# Refining a nanobody against a BolA family protein

The target is a BolA family transcriptional regulator from Pseudomonadota.

Target sequence: MTSTLDLIREKLAVLEPEHISLEDDSAAHAGHAGAREGGHYQLTIVSAAFTGLNRVARHRLVYQTLGELMQTRIHALAIQALSPDEL

Starting nanobody, numbered sequentially along the chain: QVQLVESGGGLVQAGGSLRLSCAASGSIISIDARGWYRQAPGKERELVAAIDDLGSIKYADSVKGRFTISRDNAKNTVYLQMNSLKPEDTAVYYCNFARSVLRPGGDTTEDYWGKGTPVTVSS

Predicted complex (target, then binder):
């Protein structure tokens, strides 16, 4: 059975990240017993794919790369997208 | 959850300097902007300085040339060097960390605030 974290990592691999830090933050945001109410994640991703893009364009690229996961599995994704030269 | 802790405030004479520091406690990643805001008695909270993770810096006009914001990403900290202080700079200074949050309906922002550190500049 593939976790949501695994699915996110698989989708983001197309960006060939040099570094990825991805954490499930759903327990800190869980407010009730609904089994499918989770989906809070925090992501830092470093990729040359972001070079030359402003923040809006980087977020759009990540959103599009995650595709249907944004609609089905991810309720909220805190995101930091950096190019390698911005470390 | 995450707590922001300011330090470095206090009482100083006009023309003096102070250095504010703010560190995040707890485990937080994905912070894309850090800043300092201030609120004087009877006034609304206003931006003083902000720095983002791409290196962009913004200052309020009233502090340009006197205040310098800097950050240390490895320590999850932000600093404000305040030089040539004036009585008009008297306020409570608040640290802010912000991150972008992607949602199915579009981006939102999550903000974390410190408790504030008072700065008093006497004439």
């Amino acid at each position: 059975m593939t976790s949501t974290l695994d699915l996110i990592r698989e989708k983001l691999a197309v960006l060939e990240p040099e570094h990825i830090s991805l954490e499930d933050d759903s327990a800190a945001h869980a407010g009730h017993a609904g089994a499918r109410e989770g989906g809070h994640y925090q992501l830092t991703i470093v990729s040359a794919a972001f070079t030359g893009l402003n923040r809006v364009a980087r977020h759009r690229l990540v959103y599009q790369t995650l595709g249907e996961l944004m609609q089905t599995r991810i309720h909220a994704l805190a995101i930091q997208a950096l190019s390698p030269d911005e470390l | 959850q995450v707590q922001l802790v300011e330090s470095g405030g206090g009482l100083v004479q006009a023309g003096g300097s102070l250095r504010l520091s703010c560190a995040a406690s707890g485990s937080i990643i994905s912070i894309d902007a850090r800043g300092w805001y201030r609120q004087a008695p009877g006034k609304e909270r206003e931006l003083v300085a902000a720095i983002d993770d791409l290196g962009s810096i913004k200052y309020a006009d009233s502090v340009k040339g006197r205040f310098t914001i800097s950050r240390d990403n490895a320590k999850n900290t932000v600093y404000l060097q305040m030089n040539s202080l004036k009585p008009e700079d008297t306020a409570v200074y608040y640290c802010n960390f912000a991150r972008s949050v992607l949602r199915p309906g579009g981006d939102t922002t999550e903000d974390y605030w410190g408790k504030g550190t008072p700065v008093t500049v006497s004439s």

All structures and binding effects here are computed rather than measured, and may be mistaken.

## Step 1: L102Y and R103F

Swapping L102Y and R103F into CDR3 is predicted to impair binding severely. In the starting design, L102 nestles among the target's H59, Y63, L77 and I79 and forms a backbone hydrogen bond with L77, while the binder's R103 rests on target A76. The variant cannot be placed reliably, so its contacts are unknown. Tyrosine may be too bulky for the leucine's site, but either swap could be responsible.

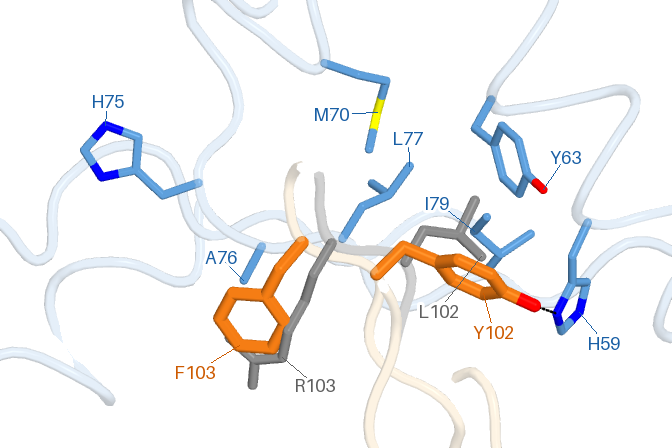
L102Y and R103F near target H59, Y63, A76 and L77, with old side chains in gray, new ones in orange and target residues in blue. Each close-up shows one of several predicted models, with close polar atoms joined by dashes; only those that persist from model to model count as bonds in the text.

## Step 2: I29F and L102F

With I29F in CDR1 and L102F in CDR3, the nanobody scores far below the starting design. Its original I29 lies against target S21, E23 and Q42. Again no dependable complex emerges. Both steps put a ring at binder position 102, hinting that shape matters there as well as hydrophobicity.

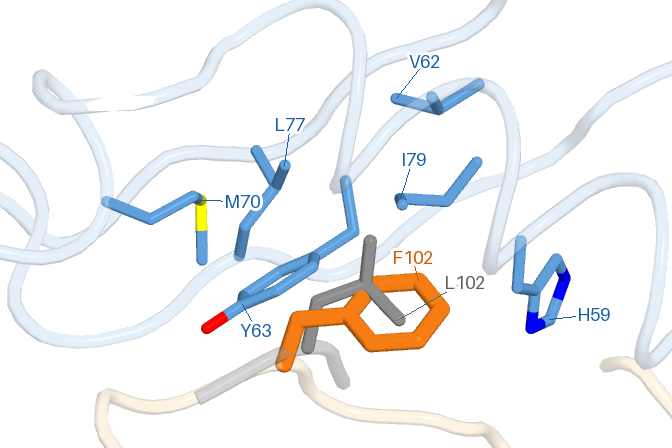
L102F among target H59, V62, Y63, L77 and I79.

## Step 3: S30G, S100L and R103N

Combining S30G in CDR1 with S100L and R103N in CDR3 is expected to reduce affinity. Glycine gives up the serine's hydrogen bonds to target L43 and T44. L100 leans on target R55 and H59 but loses the backbone hydrogen bond to I79, and N103 trades contact with target A76 for a bond to the H75 backbone. The binder's bonds to target Q80 also disappear. The new contacts apparently cannot offset these losses along the target's strands.

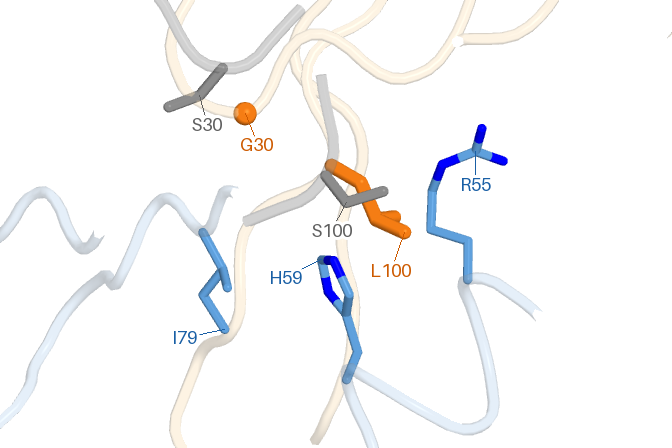
S30G and S100L beside target R55, H59 and I79, with the old binder overlaid on the new pose.

## Step 4: S100A and P104R

The CDR3 swaps S100A and P104R bring a large drop in predicted affinity. Both original residues use their backbones to bond with the target, S100 to I79 and P104 to Y63, and the proline also touches target M70. The variant's placement is uncertain. Since proline restricts backbone motion, losing it may loosen the loop.

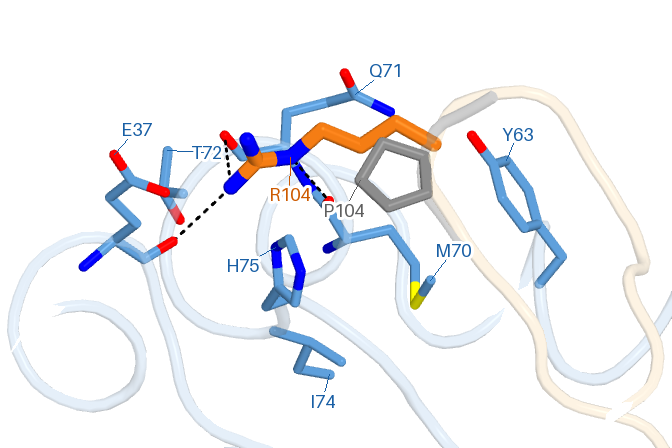
P104R near target Y63, M70, Q71 and H75.

## Step 5: S27Y and S100I

Pairing S27Y in CDR1 with S100I in CDR3 is predicted to impair binding greatly. Beforehand, S27 only grazes target E23 and Q42, while S100 bonds to the backbone of target I79. Larger side chains might crowd the interface, but there is no trustworthy model of the complex to confirm this.

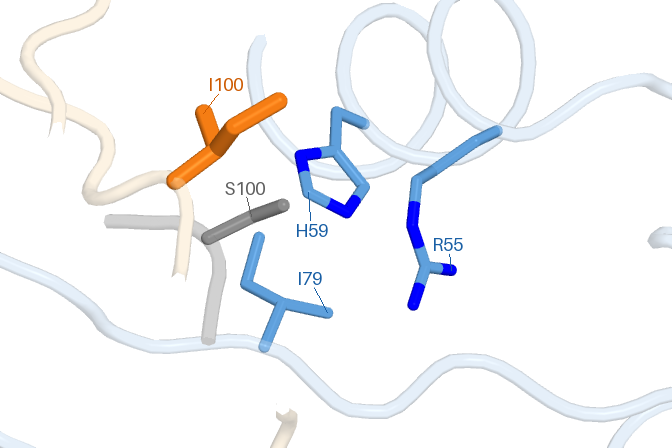
S100I beside target R55, H59 and I79.

## Step 6: D53K and L54M

A variant carrying D53K and L54M in CDR2 scores far below the start. D53 forms a salt bridge with the target's helical R55, bonds to Q80 and touches L82. Lysine loses all of this and sets a positive charge beside that arginine. M54 finds no stable partner where the leucine made only glancing contact. Charge repulsion is the likeliest explanation, although it is not tested alone.

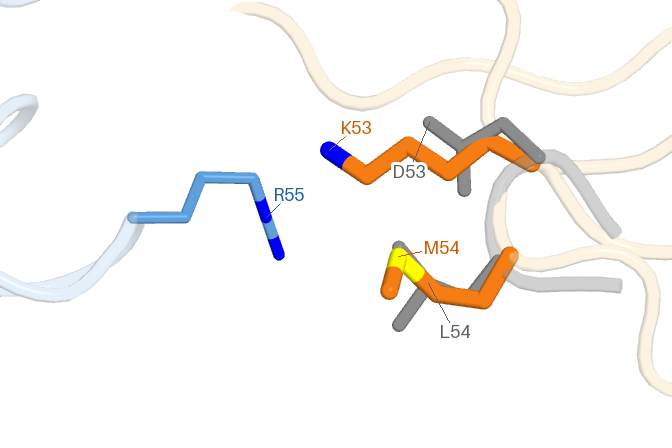
D53K and L54M near target R55, with the old binder overlaid on the new pose.

## Step 7: I29F, V101I and L102F

Together, I29F in CDR1 and V101I and L102F in CDR3 are expected to reduce affinity sharply. This repeats step 2 while enlarging V101, which sits on target A76 and A78. The extra carbon brings no rescue, and the binding geometry remains unresolved.

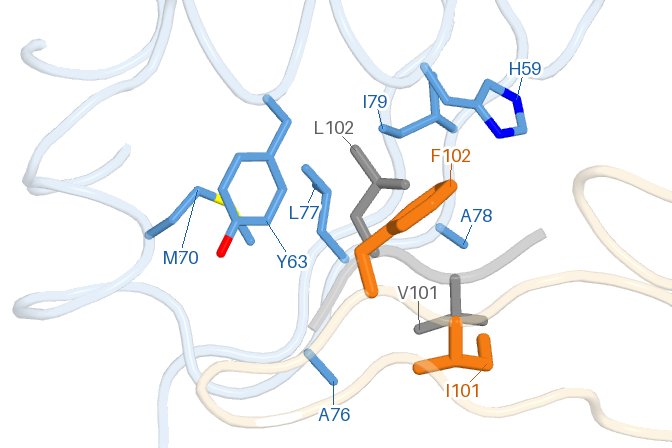
V101I and L102F near target Y63, A76, L77 and A78.

## Step 8: I29F and S30A

The CDR1 swaps I29F and S30A are predicted to improve binding. F29 leaves target S21 and E23 to lie across Q42, L43, A78 and I79, while A30 loses the serine's hydrogen bonds. Elsewhere, the binder's L102 gains contact with target V62, though D52 loses its salt bridge to target R55.

Plausibly, the ring covers nonpolar surface that position 30 vacates. The result also points suspicion toward L102F in steps 2 and 7. Both swaps carry forward into the best design so far.

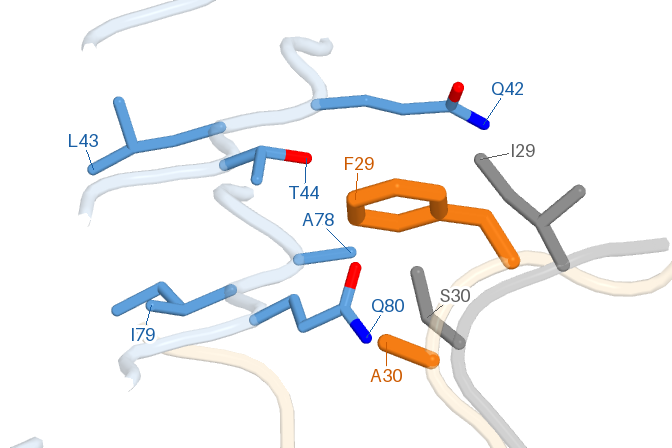
I29F and S30A by target Q42, L43, A78 and I79, with the old binder overlaid on the new pose.

## Step 9: P104T and D107V

Adding P104T and D107V in CDR3 gives a variant that scores below the best design so far. T104 keeps the backbone bond to target Y63 and adds one to M70, but lacks the proline's close fit against M70 and H75. V107 cannot reproduce the aspartate's hydrogen bond to target H59, and the salt bridge from binder D32 to target R55 also goes. Any of these losses could contribute.

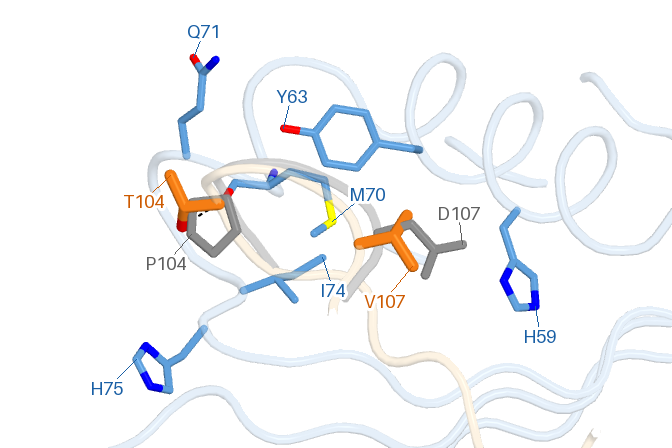
P104T and D107V near target H59, Y63, M70 and Q71.

## Step 10: D32E, S100E and L102G

Introducing D32E in CDR1 with S100E and L102G in CDR3 is expected to reduce affinity. E32 preserves the salt bridge to target R55, and position 100 makes little contact before or after. G102 still bonds to the backbone of target L77 but has no side chain to fill the space among H59, V62, Y63 and I79. That lost hydrophobic contact is the probable cost.

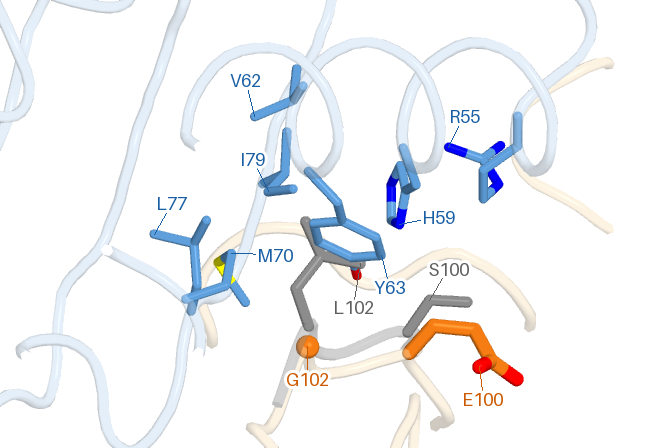
S100E and L102G near target R55, H59, Y63 and L77.

## Step 11: F29H and D107W

Predicted binding is essentially unchanged by F29H in CDR1 and D107W in CDR3. Histidine exchanges contact with target A78 and I79 for hydrogen bonds to T44 and, through its backbone, Q42. Tryptophan merely brushes target H59, losing the aspartate's bond. Gains and losses may cancel, and neither swap is kept.

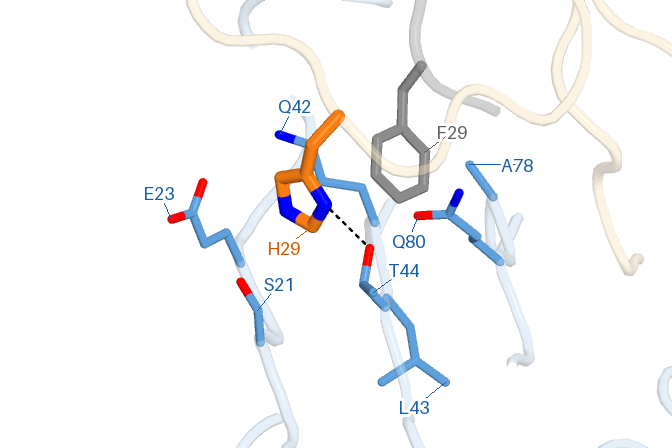
F29H beside target S21, Q42, L43 and T44.

## Step 12: S100D and D107Y

S100D and D107Y, both in CDR3, are predicted to impair binding. D100 stays at the fringe of target R55 and H59 without forming a salt bridge. Y107 lies against target V56 and H59 and bonds to the backbone of H59 and R60. These seemingly useful contacts do not explain the decline.

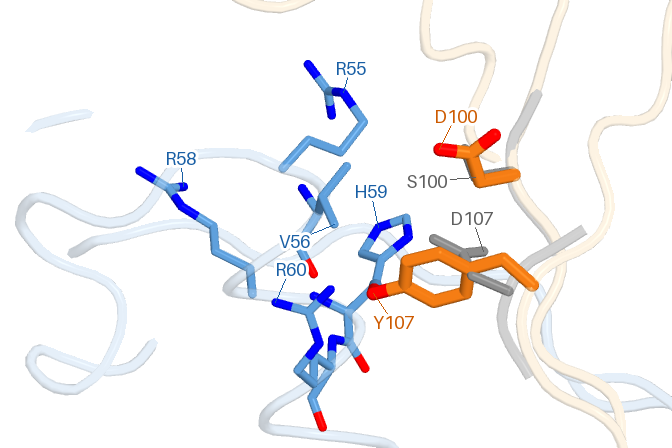
S100D and D107Y alongside target R55, V56, H59 and R60.

## Step 13: V101T, L102N and R103H

With V101T, L102N and R103H in CDR3, the nanobody scores far below the best design so far. Before the swaps, V101 and R103 both touch target A76, flanking the enclosed L102. No convincing arrangement is found for the variant. Polar replacements probably suit this largely nonpolar patch poorly, since burying them means shedding bound water.

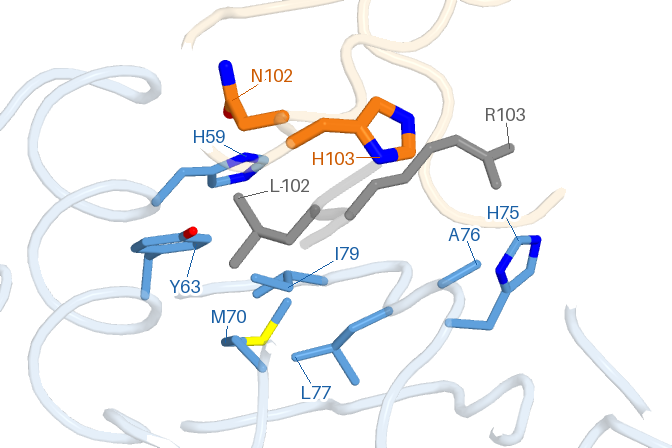
L102N and R103H near target Y63, A76 and L77, with the variant overlaid on the earlier pose.

## Step 14: F29L and D32N

Making F29L and D32N in CDR1 is expected to enhance affinity. The nanobody shifts, bringing L29 against target S21, E23 and Q42, with a backbone bond to Q42. N32 exchanges the salt bridge to target R55 for a hydrogen bond to the I79 backbone. The binder's A30 now settles onto target A78 and I79 and bonds through its backbone to T44. The benefit may come from reseating the whole loop, and both swaps are kept.

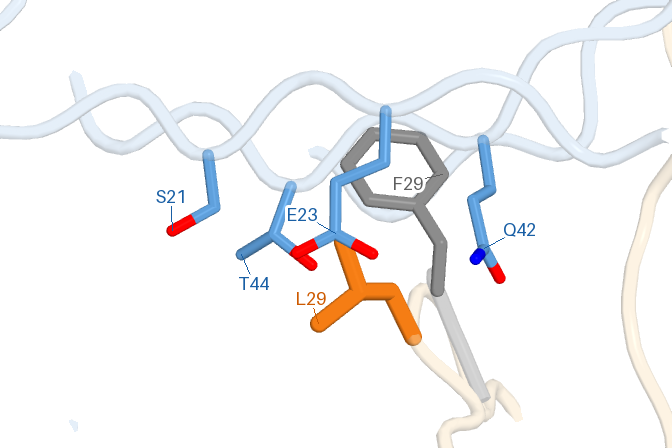
F29L by target S21, E23, Q42 and T44, with the old binder overlaid on the new pose.

## Step 15: R99S and L102N

The CDR3 pair R99S and L102N is predicted to impair binding heavily. R99 forms a salt bridge with target D25, bonds to Q42 and touches A78, a reach that short, neutral serine cannot match. Asparagine also replaces the binder's hydrophobic anchor at 102. Both losses could matter, though the variant's modelled position is too uncertain to interpret.

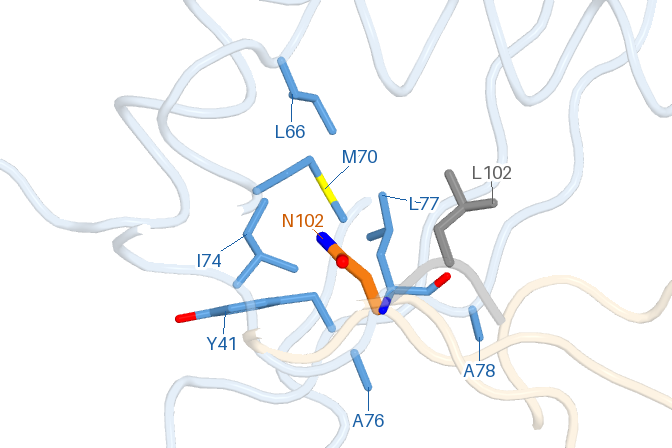
L102N near target M70, I74 and L77, with the variant overlaid on the earlier pose.

## Step 16: I28L, L29R and L54F

The combination of I28L and L29R in CDR1 with L54F in CDR2 scores above the best design so far. Position 28 still only skims target Q42. R29 keeps its contact and backbone bond with that glutamine but leaves target S21 and E23. Where L54 rests on target R55 alone, F54 spreads across R55, R58, L82 and E86. Aromatic rings pair well with arginine and leucine, making F54 a plausible but unisolated source of the gain. All three swaps are kept.

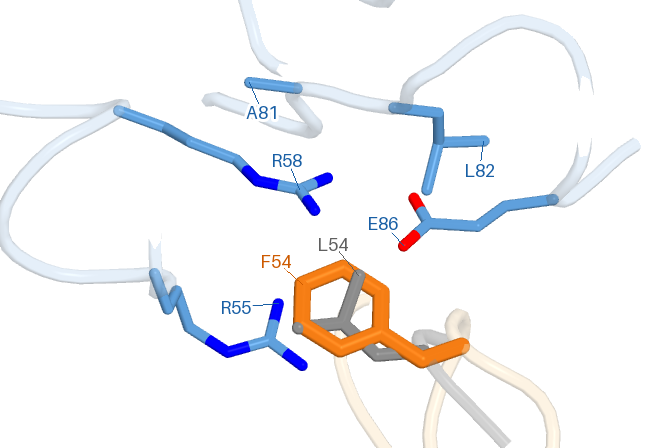
L54F among target R55, R58, L82 and E86.

## The resulting design

The best design overall carries I28L, I29R, S30A, D32N and L54F relative to the start. It scores far above the starting nanobody, and its interface is modelled with confidence.

Final sequence: QVQLVESGGGLVQAGGSLRLSCAASGSLRAINARGWYRQAPGKERELVAAIDDFGSIKYADSVKGRFTISRDNAKNTVYLQMNSLKPEDTAVYYCNFARSVLRPGGDTTEDYWGKGTPVTVSS

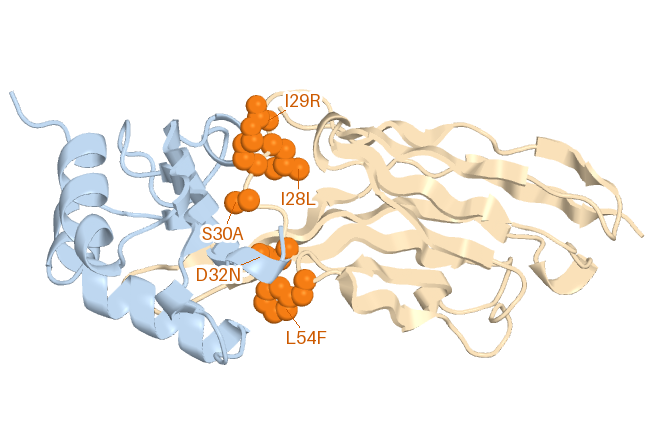
The final complex, with the target in pale blue, the binder in pale orange and side chains that differ from the start as orange spheres.

## What this target wants from a binder

Because the swaps come in groups, preferences at single positions are inferences. In CDR3, the predictions favor leucine at 102, fitted among target H59, Y63, L77 and I79, with backbone bonds from binder positions 100 and 102 to the target strand. They also favor keeping R99 opposite target D25, valine at 101 and proline at 104.

In CDR2, they favor acidic residues at 52 and 53 facing target R55, and an aromatic ring at 54 near target R58 and L82. CDR1 is more adaptable: position 29 accepts varied side chains beside target Q42, while a small A30 and a neutral, polar N32 suit the target strand around I79.

The changes to avoid, on these predictions, are aromatic residues, asparagine or glycine at binder position 102, a positive charge at 53, and replacements for S100 or P104. Every variant containing one of these scores below its parent.